Student: What is the target, and where does the binder sit on it?

Tutor: It is a STAS/SEC14 domain-containing protein from Cytophagales. The binder, an antibody Fv, covers a helical stretch and the neighbouring strand and loops. Every structure and outcome here is computed, with nothing measured in a lab.

Student: The target sequence is: MTLISTVTTFRRPDGHVFLTAERNRTEGWIHARWSGVQTLDTVRQGGLAYVQMLREEPCSKLLNDHSELVGRFTDANDWIAQVWTPQILQAGLRYFAQVLSPGIFGQMSIQDLHQRIEGVFELKMFSDVEEAKAWLRSVD

The starting antibody is: VH: QVQLQESGAGLVKPSETLSLTCGVAGGSISRDGWSWIRQPPGKGLEWIGEIYYFGVANYNPSLKSRVTISVDTSKSQFSLKLSSVTAADTAVYYCARLTDDLDDGIAIDYWGQGTLVTVSS VL: DIQMTQSPSILSASVGDRVTITCRASQSIDTELAWYQQKPGKAPTLVIYDASKLYSGVPSRFSGTESGTEFTLTISSLQPDDFATYYCQQLLLTPLTFGQGTKLEIK

Structure prediction before any mutation:
């Protein structure tokens, strides 16, 4: 049996990467790493791509990584909560590990989002990516 | 309107742990960030750290090895523990609210009255 | 860490004067800066947020401006109630550092 991880890279029109999505078949999660400033457009593009990844091949675990994210994205939270969240639930997401941005605005954006989607699936916040991975390994 | 009130022992012996609690009234502790800031007598303000209601905190790197901030949402309280204190930790300690509920901005909009903690034999 | 350097440390002025206090960030913080006023024996209070926006209830003689990494608090006509210590704080990245303060004293 060969386990192949696949990485998809998403770029803004200026060529800068705003998201990498890695399907880690050995660990059984998708690692979404967001970098730089995000807008409603980048969040929609990345979010819908993640939904498609789940529809093609289900994965119950998400490592959502904001360690390189800059600025706020609160403008996207209504879309995340009302449009994206129902789709990823239907597609089988169960465990959502959120690694916080070091920036205050990114943390405040996540606090706002957490209020809107708490209880929908198993959602847990971390300041350290290795702690998030340990948690994802511990759940079933 | 939000009101913040520090409580805890005002005198702590060297090498022991400083422990303070902040009560939050008139607002939801499940919103905003909840901060600790200190001011040694006659000196400036030093940010210690802050916590969100889901229990994740940010700390000043200069204090990170000695500081723990925690939150109890059911009691509408958050707390500070600072271990292994010395005379350099003598300061007025403030709890405060860090909010983004401003017109496209973020700041500390409410401060507690402050409590002096003296580290002395 | 982002360092905030405030100047002057002490400013002597008379009622009616126009005064300015400067804060310089060690790197770009966009407009993520607040100004606080602290009177002796009291907690600080918010004056300006987002570099230039006046907090509710603060007199309009207070204003804030920015140019690059330099931020300025201005009091257009100093009143007796304005003698206090002023602090800037950057709010972009933790640690959320303060400037060392400017004491505004009566001449």
């Amino acid at each position: 049996m060969t386990l192949i991880s696949t990485v998809t890279t998403f770029r803004r029109p200026d060529g800068h990467v705003f998201l990498t999505a890695e399907r880690n078949r050995t660990e059984g999660w998708i690692h979404a790493r967001w970098s730089g400033v995000q807008t409603l457009d980048t969040v929609r593009q990345g979010g819908l791509a993640y939904v498609q990844m789940l529809r093609e091949e289900p994965c119950s675990k998400l490592l959502n990584d904001h360690s390189e994210l800059v600025g706020r994205f609160t403008d996207a939270n209504d879309w995340i909560a009302q449009v994206w969240t129902p789709q990823i639930l239907q597609a089988g997401l169960r465990y959502f590990a959120q690694v916080l941005s070091p920036g205050i605005f990114g943390q405040m954006s996540i606090q706002d989002l957490h209020q809107r989607i708490e209880g929908v699936f198993e959602l847990k916040m971390f300041s350290d990516v290795e702690e998030a991975k340990a948690w994802l390994r511990s759940v079933d | 309107q939000v009101q913040l009130q520090e409580s805890g022992a005002g005198l702590v012996k060297p090498s022991e742990t400083l422990s303070l609690t902040c009560g939050v009234a008139g607002g939801s502790i499940s919103r905003d960030g909840w901060s600790w800031i200190r001011q040694p007598p006659g000196k400036g303000l030093e940010w210690i750290g802050e916590i969100y209601y889901f229990g994740v905190a940010n700390y000043n790197p200069s204090l990170k090895s000695r500081v723990t901030i925690s939150v109890d949402t059911s009691k509408s309280q958050f707390s500070l523990k600072l271990s292994s204190v010395t005379a350099a930790d003598t300061a007025v300690y403030y709890c405060a609210r860090l909010t983004d509920d401003l017109d496209d901005g973020i700041a500390i909009d409410y401060w507690g009255q402050g409590t002096l903690v003296t580290v002395s034999s | 860490d982002i360092q905030m350097t405030q100047s002057p440390s002490i400013l002597s002025a008379s009622v009616g004067d126009r005064v300015t206090i400067t804060c310089r960030a060690s790197q770009s913080i966009d407009t993520e800066l607040a100004w606080y006023q602290q009177k002796p024996g009291k907690a600080p209070t918010l004056v300006i947020y987002d570099a230039s926006k006046l907090y509710s209830g603060v007199p309009s003689r207070f204003s804030g401006t920015e140019s690059g990494t330099e931020f300025t608090l201005t009091i257009s006509s100093l009143q007796p109630d304005d003698f206090a210590t002023y602090y800037c704080q950057q709010l972009l990245l933790t640690p959320l550092t303060f400037g060392q303060g400017t004491k505004l004293e009566i001449k």

Numbering runs sequentially along each chain, without an antibody scheme. What does light-chain Thr94→Gln, in CDR-L3, do?

Tutor: It is predicted to be strongly deleterious. Gln rests against target Ile104 as Thr does, but the backbone hydrogen bond between light-chain Leu92 and that same Ile104 disappears. The longer side chain may displace the loop. The starting design stays.

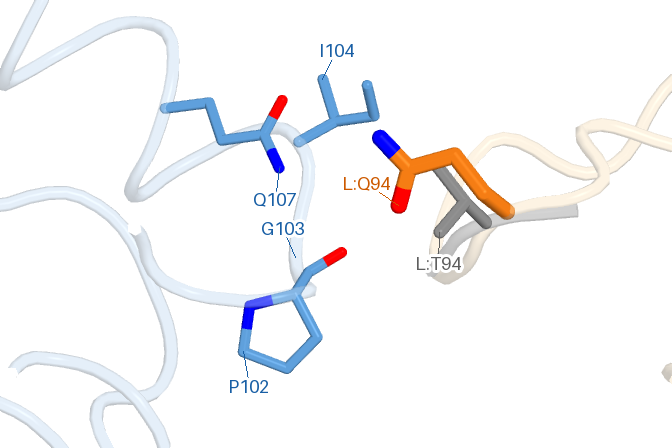
Light-chain Thr94→Gln near target Pro102, Ile104 and Gln107, with the old side chain gray, the new one orange and target residues blue. The close-ups each come from a single predicted structure, whose polar contacts are dashed; a bond that most other predictions lack is treated as absent in the text.

Student: What about heavy-chain Ser30→Gln, in CDR-H1?

Tutor: Predicted binding is unchanged. Both residues hydrogen-bond to target Gln115 through their backbone, which needs no particular side chain, and Gln adds no new contact. The swap is not kept.

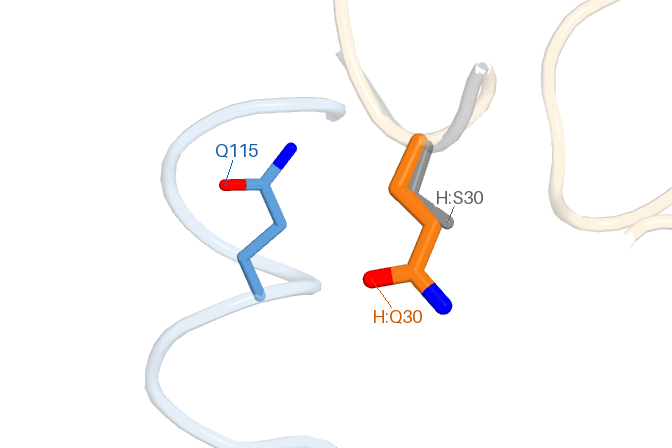
Heavy-chain Ser30→Gln beside target Gln115.

Student: How does heavy-chain Tyr53→Asn in CDR-H2 fare alongside heavy-chain Asp100→Met in CDR-H3?

Tutor: The modelled interface deteriorates. Tyr53 lies against target Gln111, His114 and Gln115 and hydrogen-bonds to His114, whereas Asn offers only a backbone bond to Gln111. Met100 keeps contact with target Met108 and adds Thr74, while heavy-chain Arg31 gains bonds to target Gln111 and Asp112. Losing the ring may outweigh those additions, but the swaps cannot be separated. Both are dropped.

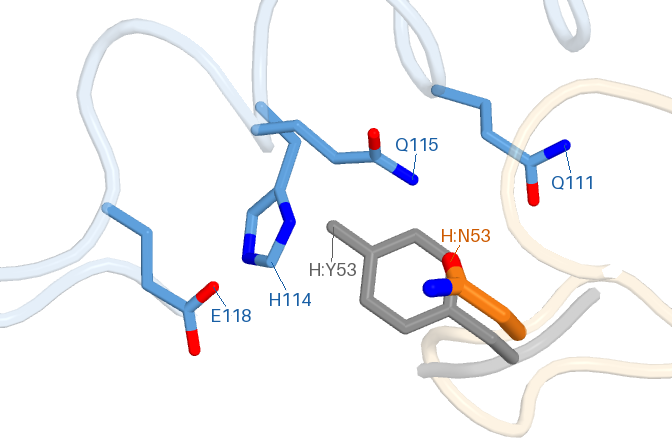
Heavy-chain Tyr53→Asn among target Gln111, His114, Gln115 and Glu118.

Student: And heavy-chain Gly33→Tyr in CDR-H1 with heavy-chain Glu50→Tyr in CDR-H2?

Tutor: That is a large predicted loss. The original residues only graze the target. Tyr33 now meets target Met108 and hydrogen-bonds to Gln111, and Tyr50 bonds to target Gln107. However, heavy-chain Ser30, Asp32 and Tyr52 lose their hydrogen bonds to the target. The added bulk probably disturbs its neighbours, and the pair is discarded.

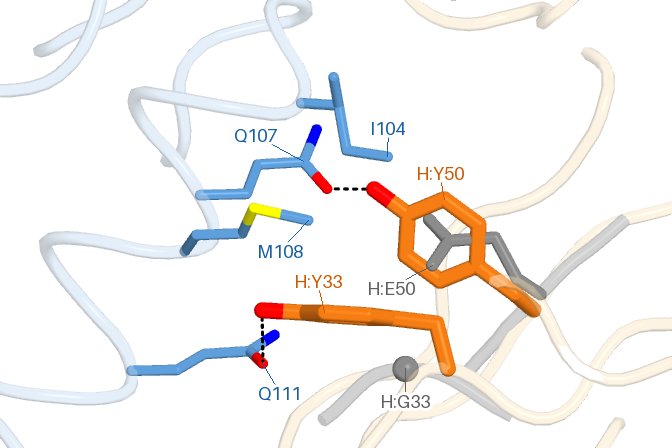
Heavy-chain Gly33→Tyr and Glu50→Tyr with target Ile104, Gln107, Met108 and Gln111.

Student: What happens with light-chain Leu92→Lys, in CDR-L3?

Tutor: It is predicted to be neutral. The backbone-to-backbone bond with target Ile104 survives, which may be why such a different side chain is tolerated. Heavy-chain Phe54 loses touch with target Leu100 at no evident cost. Leu92 remains.

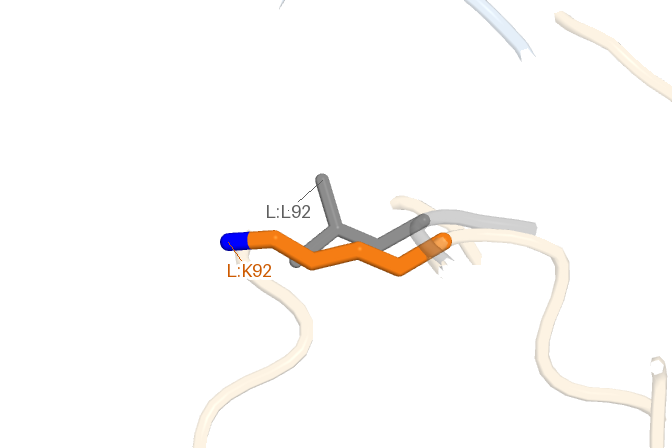
Light-chain Leu92→Lys, with no target residue close enough to be drawn.

Student: Suppose a candidate combines heavy-chain Arg31→His in CDR-H1 and heavy-chain Val56→Asn in CDR-H2.

Tutor: Predicted binding is reduced. Position 31 hardly reaches the target either way. Val56 sits against the hydrophobic target residues Leu100 and Met125; Asn keeps Leu100 but trades Met125 for hydrogen bonds to Gln107 and Ser127. Heavy-chain Tyr52 also loses its bond to target Gln107, and light-chain Leu92 and Thr94 lose contacts with target Ile104. This patch may prefer a nonpolar partner, though neither swap is tested alone. Neither is kept.

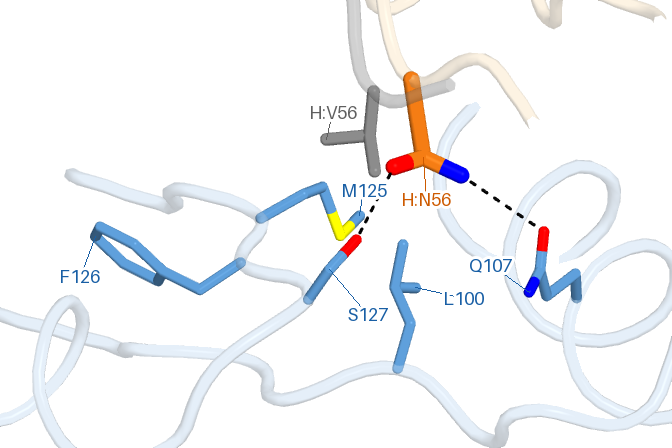
Heavy-chain Val56→Asn near target Leu100, Gln107, Met125 and Ser127.

Student: What does heavy-chain Asp32→Gly do in CDR-H1?

Tutor: The modelled interface improves. The contacts do not explain why, since both residues make the same backbone hydrogen bond to target Gln111. Glycine might let the loop settle more easily, or remove an awkwardly placed charge. This candidate becomes the best design so far.

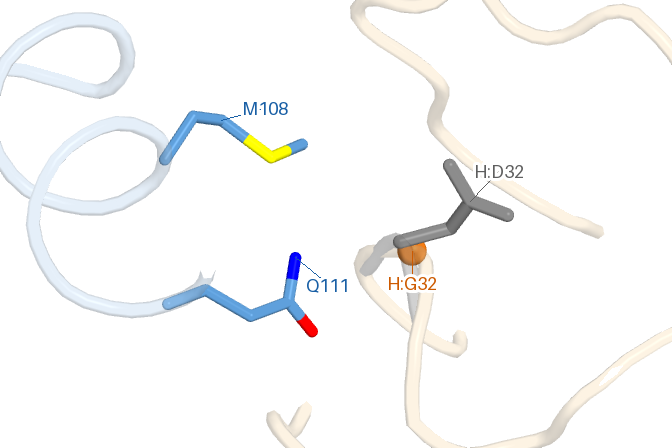
Heavy-chain Asp32→Gly beside target Met108 and Gln111.

Student: With Gly32 in place, what about heavy-chain Ser30→Arg?

Tutor: It is predicted to be beneficial. The backbone bond to target Gln115 persists, and Arg adds a salt bridge with target Glu118. Since uncharged Gln makes no difference here in the starting design, a long, positively charged side chain is probably what helps. Arg30 is carried forward with Gly32.

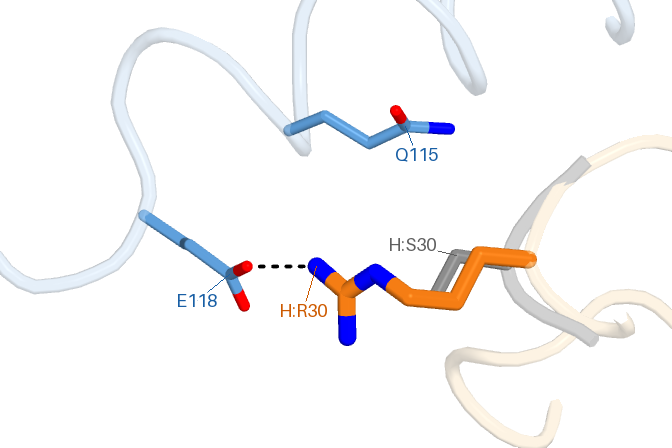
Heavy-chain Ser30→Arg with target Gln115 and Glu118.

Student: How about heavy-chain Tyr52→Phe in CDR-H2 plus heavy-chain Ile106→Tyr in CDR-H3?

Tutor: Predicted binding is sharply reduced. Phe52 still lies against the target helix but lacks the hydroxyl that bonds to Gln107. Ile106 touches target Ile104 and Phe105; Tyr keeps Phe105, leaves Ile104, reaches Met108 and hydrogen-bonds to Arg72. That target arginine switches its salt bridge from heavy-chain Asp104 to light-chain Glu32, and heavy-chain Tyr53 and Phe54 lose some of their hold. Either swap could be responsible, and both are dropped.

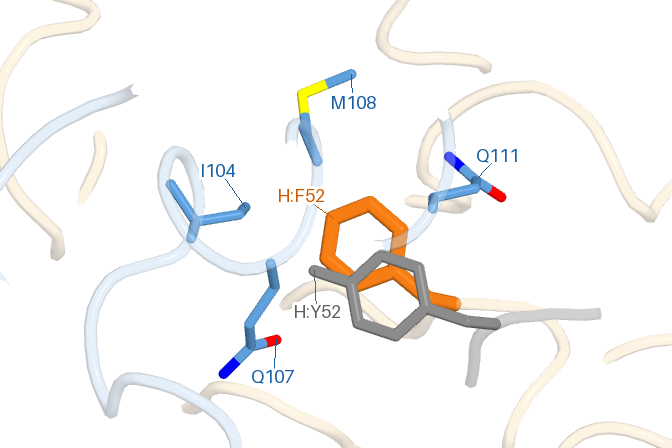
Heavy-chain Tyr52→Phe among target Ile104, Gln107, Met108 and Gln111.

Student: And light-chain Leu93→Arg, in CDR-L3?

Tutor: The modelled interface is about the same. Either side chain leans on target Pro102, perhaps because the hydrocarbon stem of Arg can stand in for Leu. The best design so far retains Leu93.

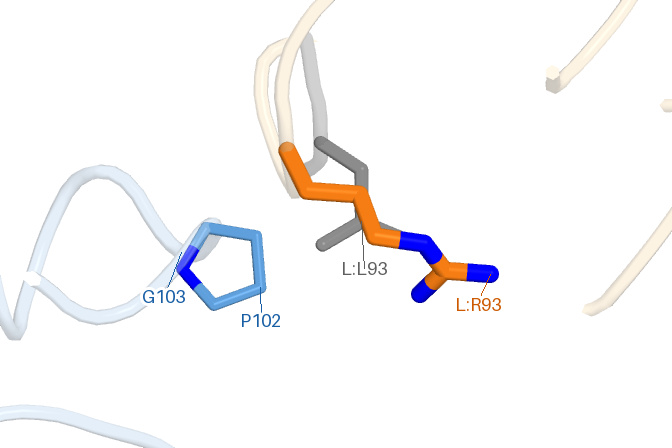
Light-chain Leu93→Arg next to target Pro102 and Gly103.

Student: What comes of heavy-chain Tyr52→Leu together with light-chain Leu92→Val?

Tutor: The pair is predicted to be strongly deleterious. Leu52 touches target Ile104, Gln107 and Gln111, but gives up the Met108 contact and the hydrogen bond to Gln107. Light-chain Leu92 only brushes the target in this background, and Val makes no lasting contact. Heavy-chain Tyr53 and Phe54 also stop packing against target His114. Both candidates that replace Tyr52 fare badly, suggesting that its hydroxyl matters, although each includes another swap. This pair is set aside.

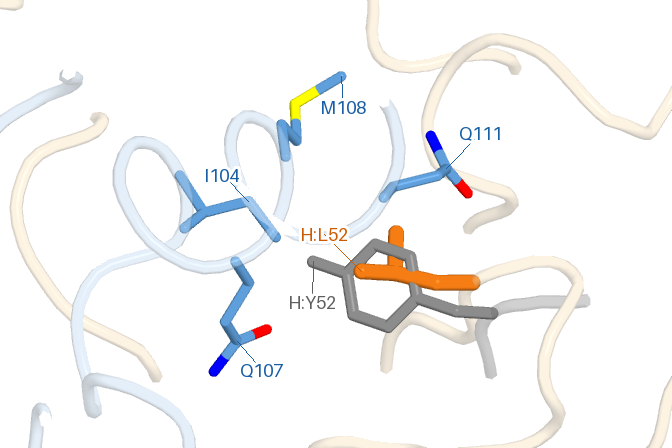
Heavy-chain Tyr52→Leu with target Ile104, Gln107, Met108 and Gln111.

Student: What is the effect of light-chain Thr94→Gly?

Tutor: Predicted binding is unchanged. Thr touches target Ile104, while Gly has no consistent contact, so that bit of packing seems dispensable. The loss with Gln here may therefore reflect what Gln adds more than the absence of Thr. Gly is not adopted.

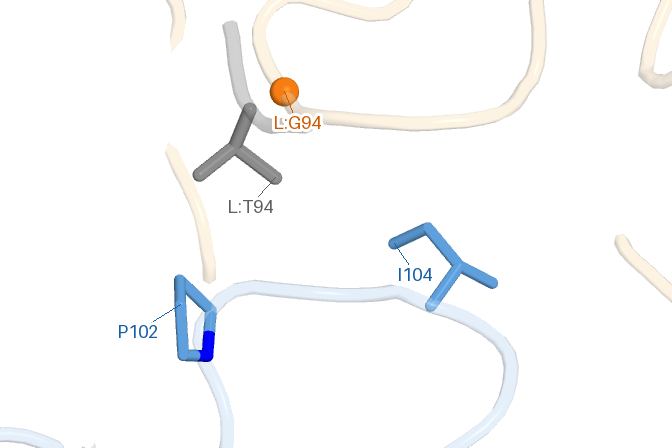
Light-chain Thr94→Gly near target Pro102 and Ile104.

Student: How about heavy-chain Asn58→His in CDR-H2 with light-chain Thr94→Asn?

Tutor: Together they bring a predicted gain. Heavy-chain Asn58 hydrogen-bonds to target Gln107, whereas His packs against Gln107 and Ser127. Light-chain Asn94 exchanges the contact with target Ile104 for a hydrogen bond to Gln107 and a backbone-to-backbone bond with Pro102. Being shorter than Gln, Asn may fit an amide here without straining the loop. This comparison cannot divide the credit, and both swaps join the best design so far.

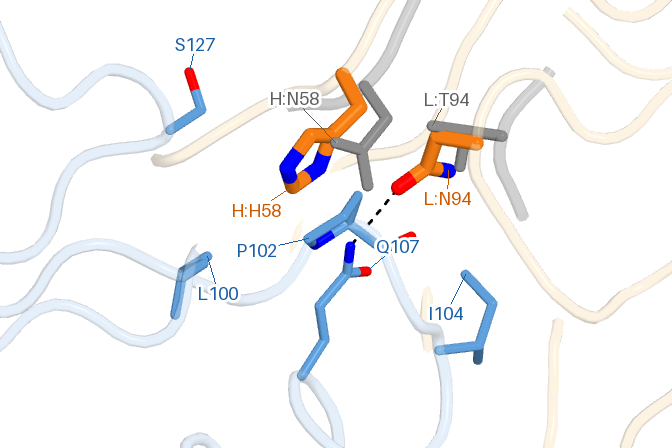
Light-chain Thr94→Asn and heavy-chain Asn58→His around target Pro102, Ile104, Gln107 and Ser127.

Student: What if heavy-chain His58→Asn reverses just one of them?

Tutor: The modelled interface deteriorates. Asn regains its hydrogen bond to target Gln107 but loses the packing against Gln107 and Ser127. So His58 itself contributes when light-chain Asn94 is present, perhaps because a ring is more useful once Gln107 has another hydrogen-bond partner. Whether Asn94 helps alone remains open. His58 stays.

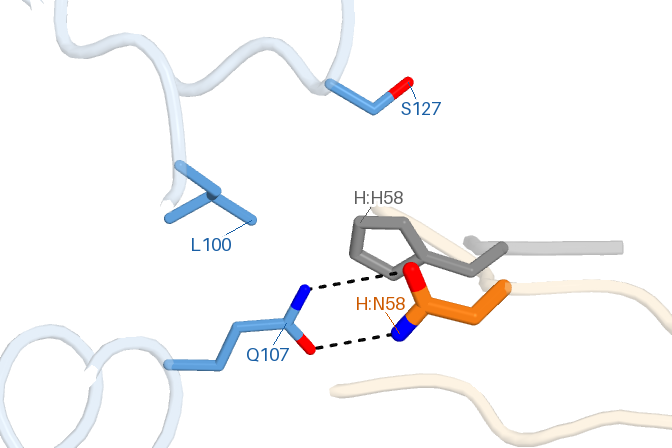
Heavy-chain His58→Asn beside target Leu100, Gln107 and Ser127.

Student: And heavy-chain Tyr53→Arg with heavy-chain Ile106→Ala?

Tutor: The result is a predicted loss. Arg53 keeps a hydrogen bond to target His114 and adds a salt bridge with Glu118 and a backbone bond to Gln111. It lacks the tyrosine's packing against His114 and its bond to the Gln115 backbone. Ala106 still touches target Phe105 but no longer reaches Ile104. The new polar contacts apparently cannot offset the lost packing, though either swap might bear the cost. Neither is retained.

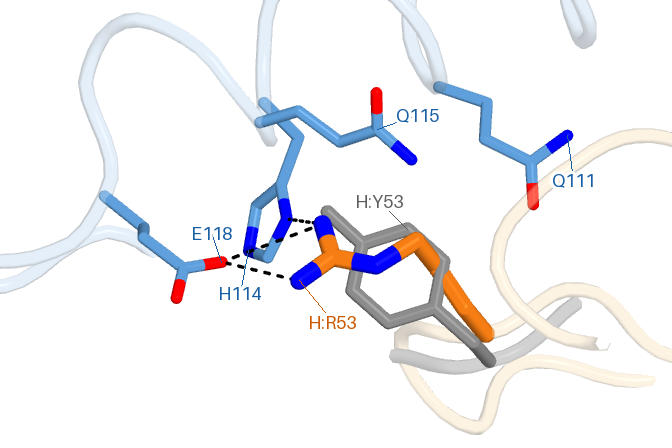
Heavy-chain Tyr53→Arg among target Gln111, His114, Gln115 and Glu118.

Student: Which design is best overall?

Tutor: The one with heavy-chain Ser30→Arg, Asp32→Gly and Asn58→His, plus light-chain Thr94→Asn. Its predicted binding is greatly improved over the start, and its interface is modelled with confidence. Its sequence is: VH: QVQLQESGAGLVKPSETLSLTCGVAGGSIRRGGWSWIRQPPGKGLEWIGEIYYFGVAHYNPSLKSRVTISVDTSKSQFSLKLSSVTAADTAVYYCARLTDDLDDGIAIDYWGQGTLVTVSS VL: DIQMTQSPSILSASVGDRVTITCRASQSIDTELAWYQQKPGKAPTLVIYDASKLYSGVPSRFSGTESGTEFTLTISSLQPDDFATYYCQQLLLNPLTFGQGTKLEIK

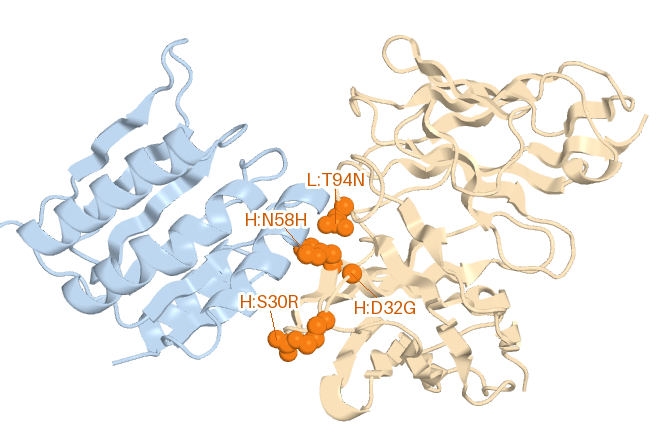
The whole final complex, with the target pale blue, the binder pale orange and side chains that differ from the start as orange spheres.

Student: So what does this target want from a binder?

Tutor: The predictions favor an aromatic CDR-H2 along the target helix, with heavy-chain Tyr52 bonding to target Gln107, and heavy-chain Tyr53 and Phe54 against target Gln111 and His114. Nonpolar side chains cover the hydrophobic patches: heavy-chain Val56 meets target Leu100 and Met125, while heavy-chain Leu98 and Ile106 and light-chain Leu96 surround target Ile104. The evidence for these comes from contacts and paired swaps only.

Around that core, the predictions favor a positive charge at heavy-chain 30 facing target Glu118, glycine at heavy-chain 32, and heavy-chain His58 with light-chain Asn94 around target Gln107. Light-chain 92 and 93 tolerate Lys and Arg respectively, without benefit.

They disfavor Gln at light-chain 94, paired bulky rings at heavy-chain 33 and 50, and combinations that replace heavy-chain Tyr52, Tyr53, Val56 or Ile106. In these models, a new hydrogen bond or salt bridge tends to pay off only when the core contacts around it survive.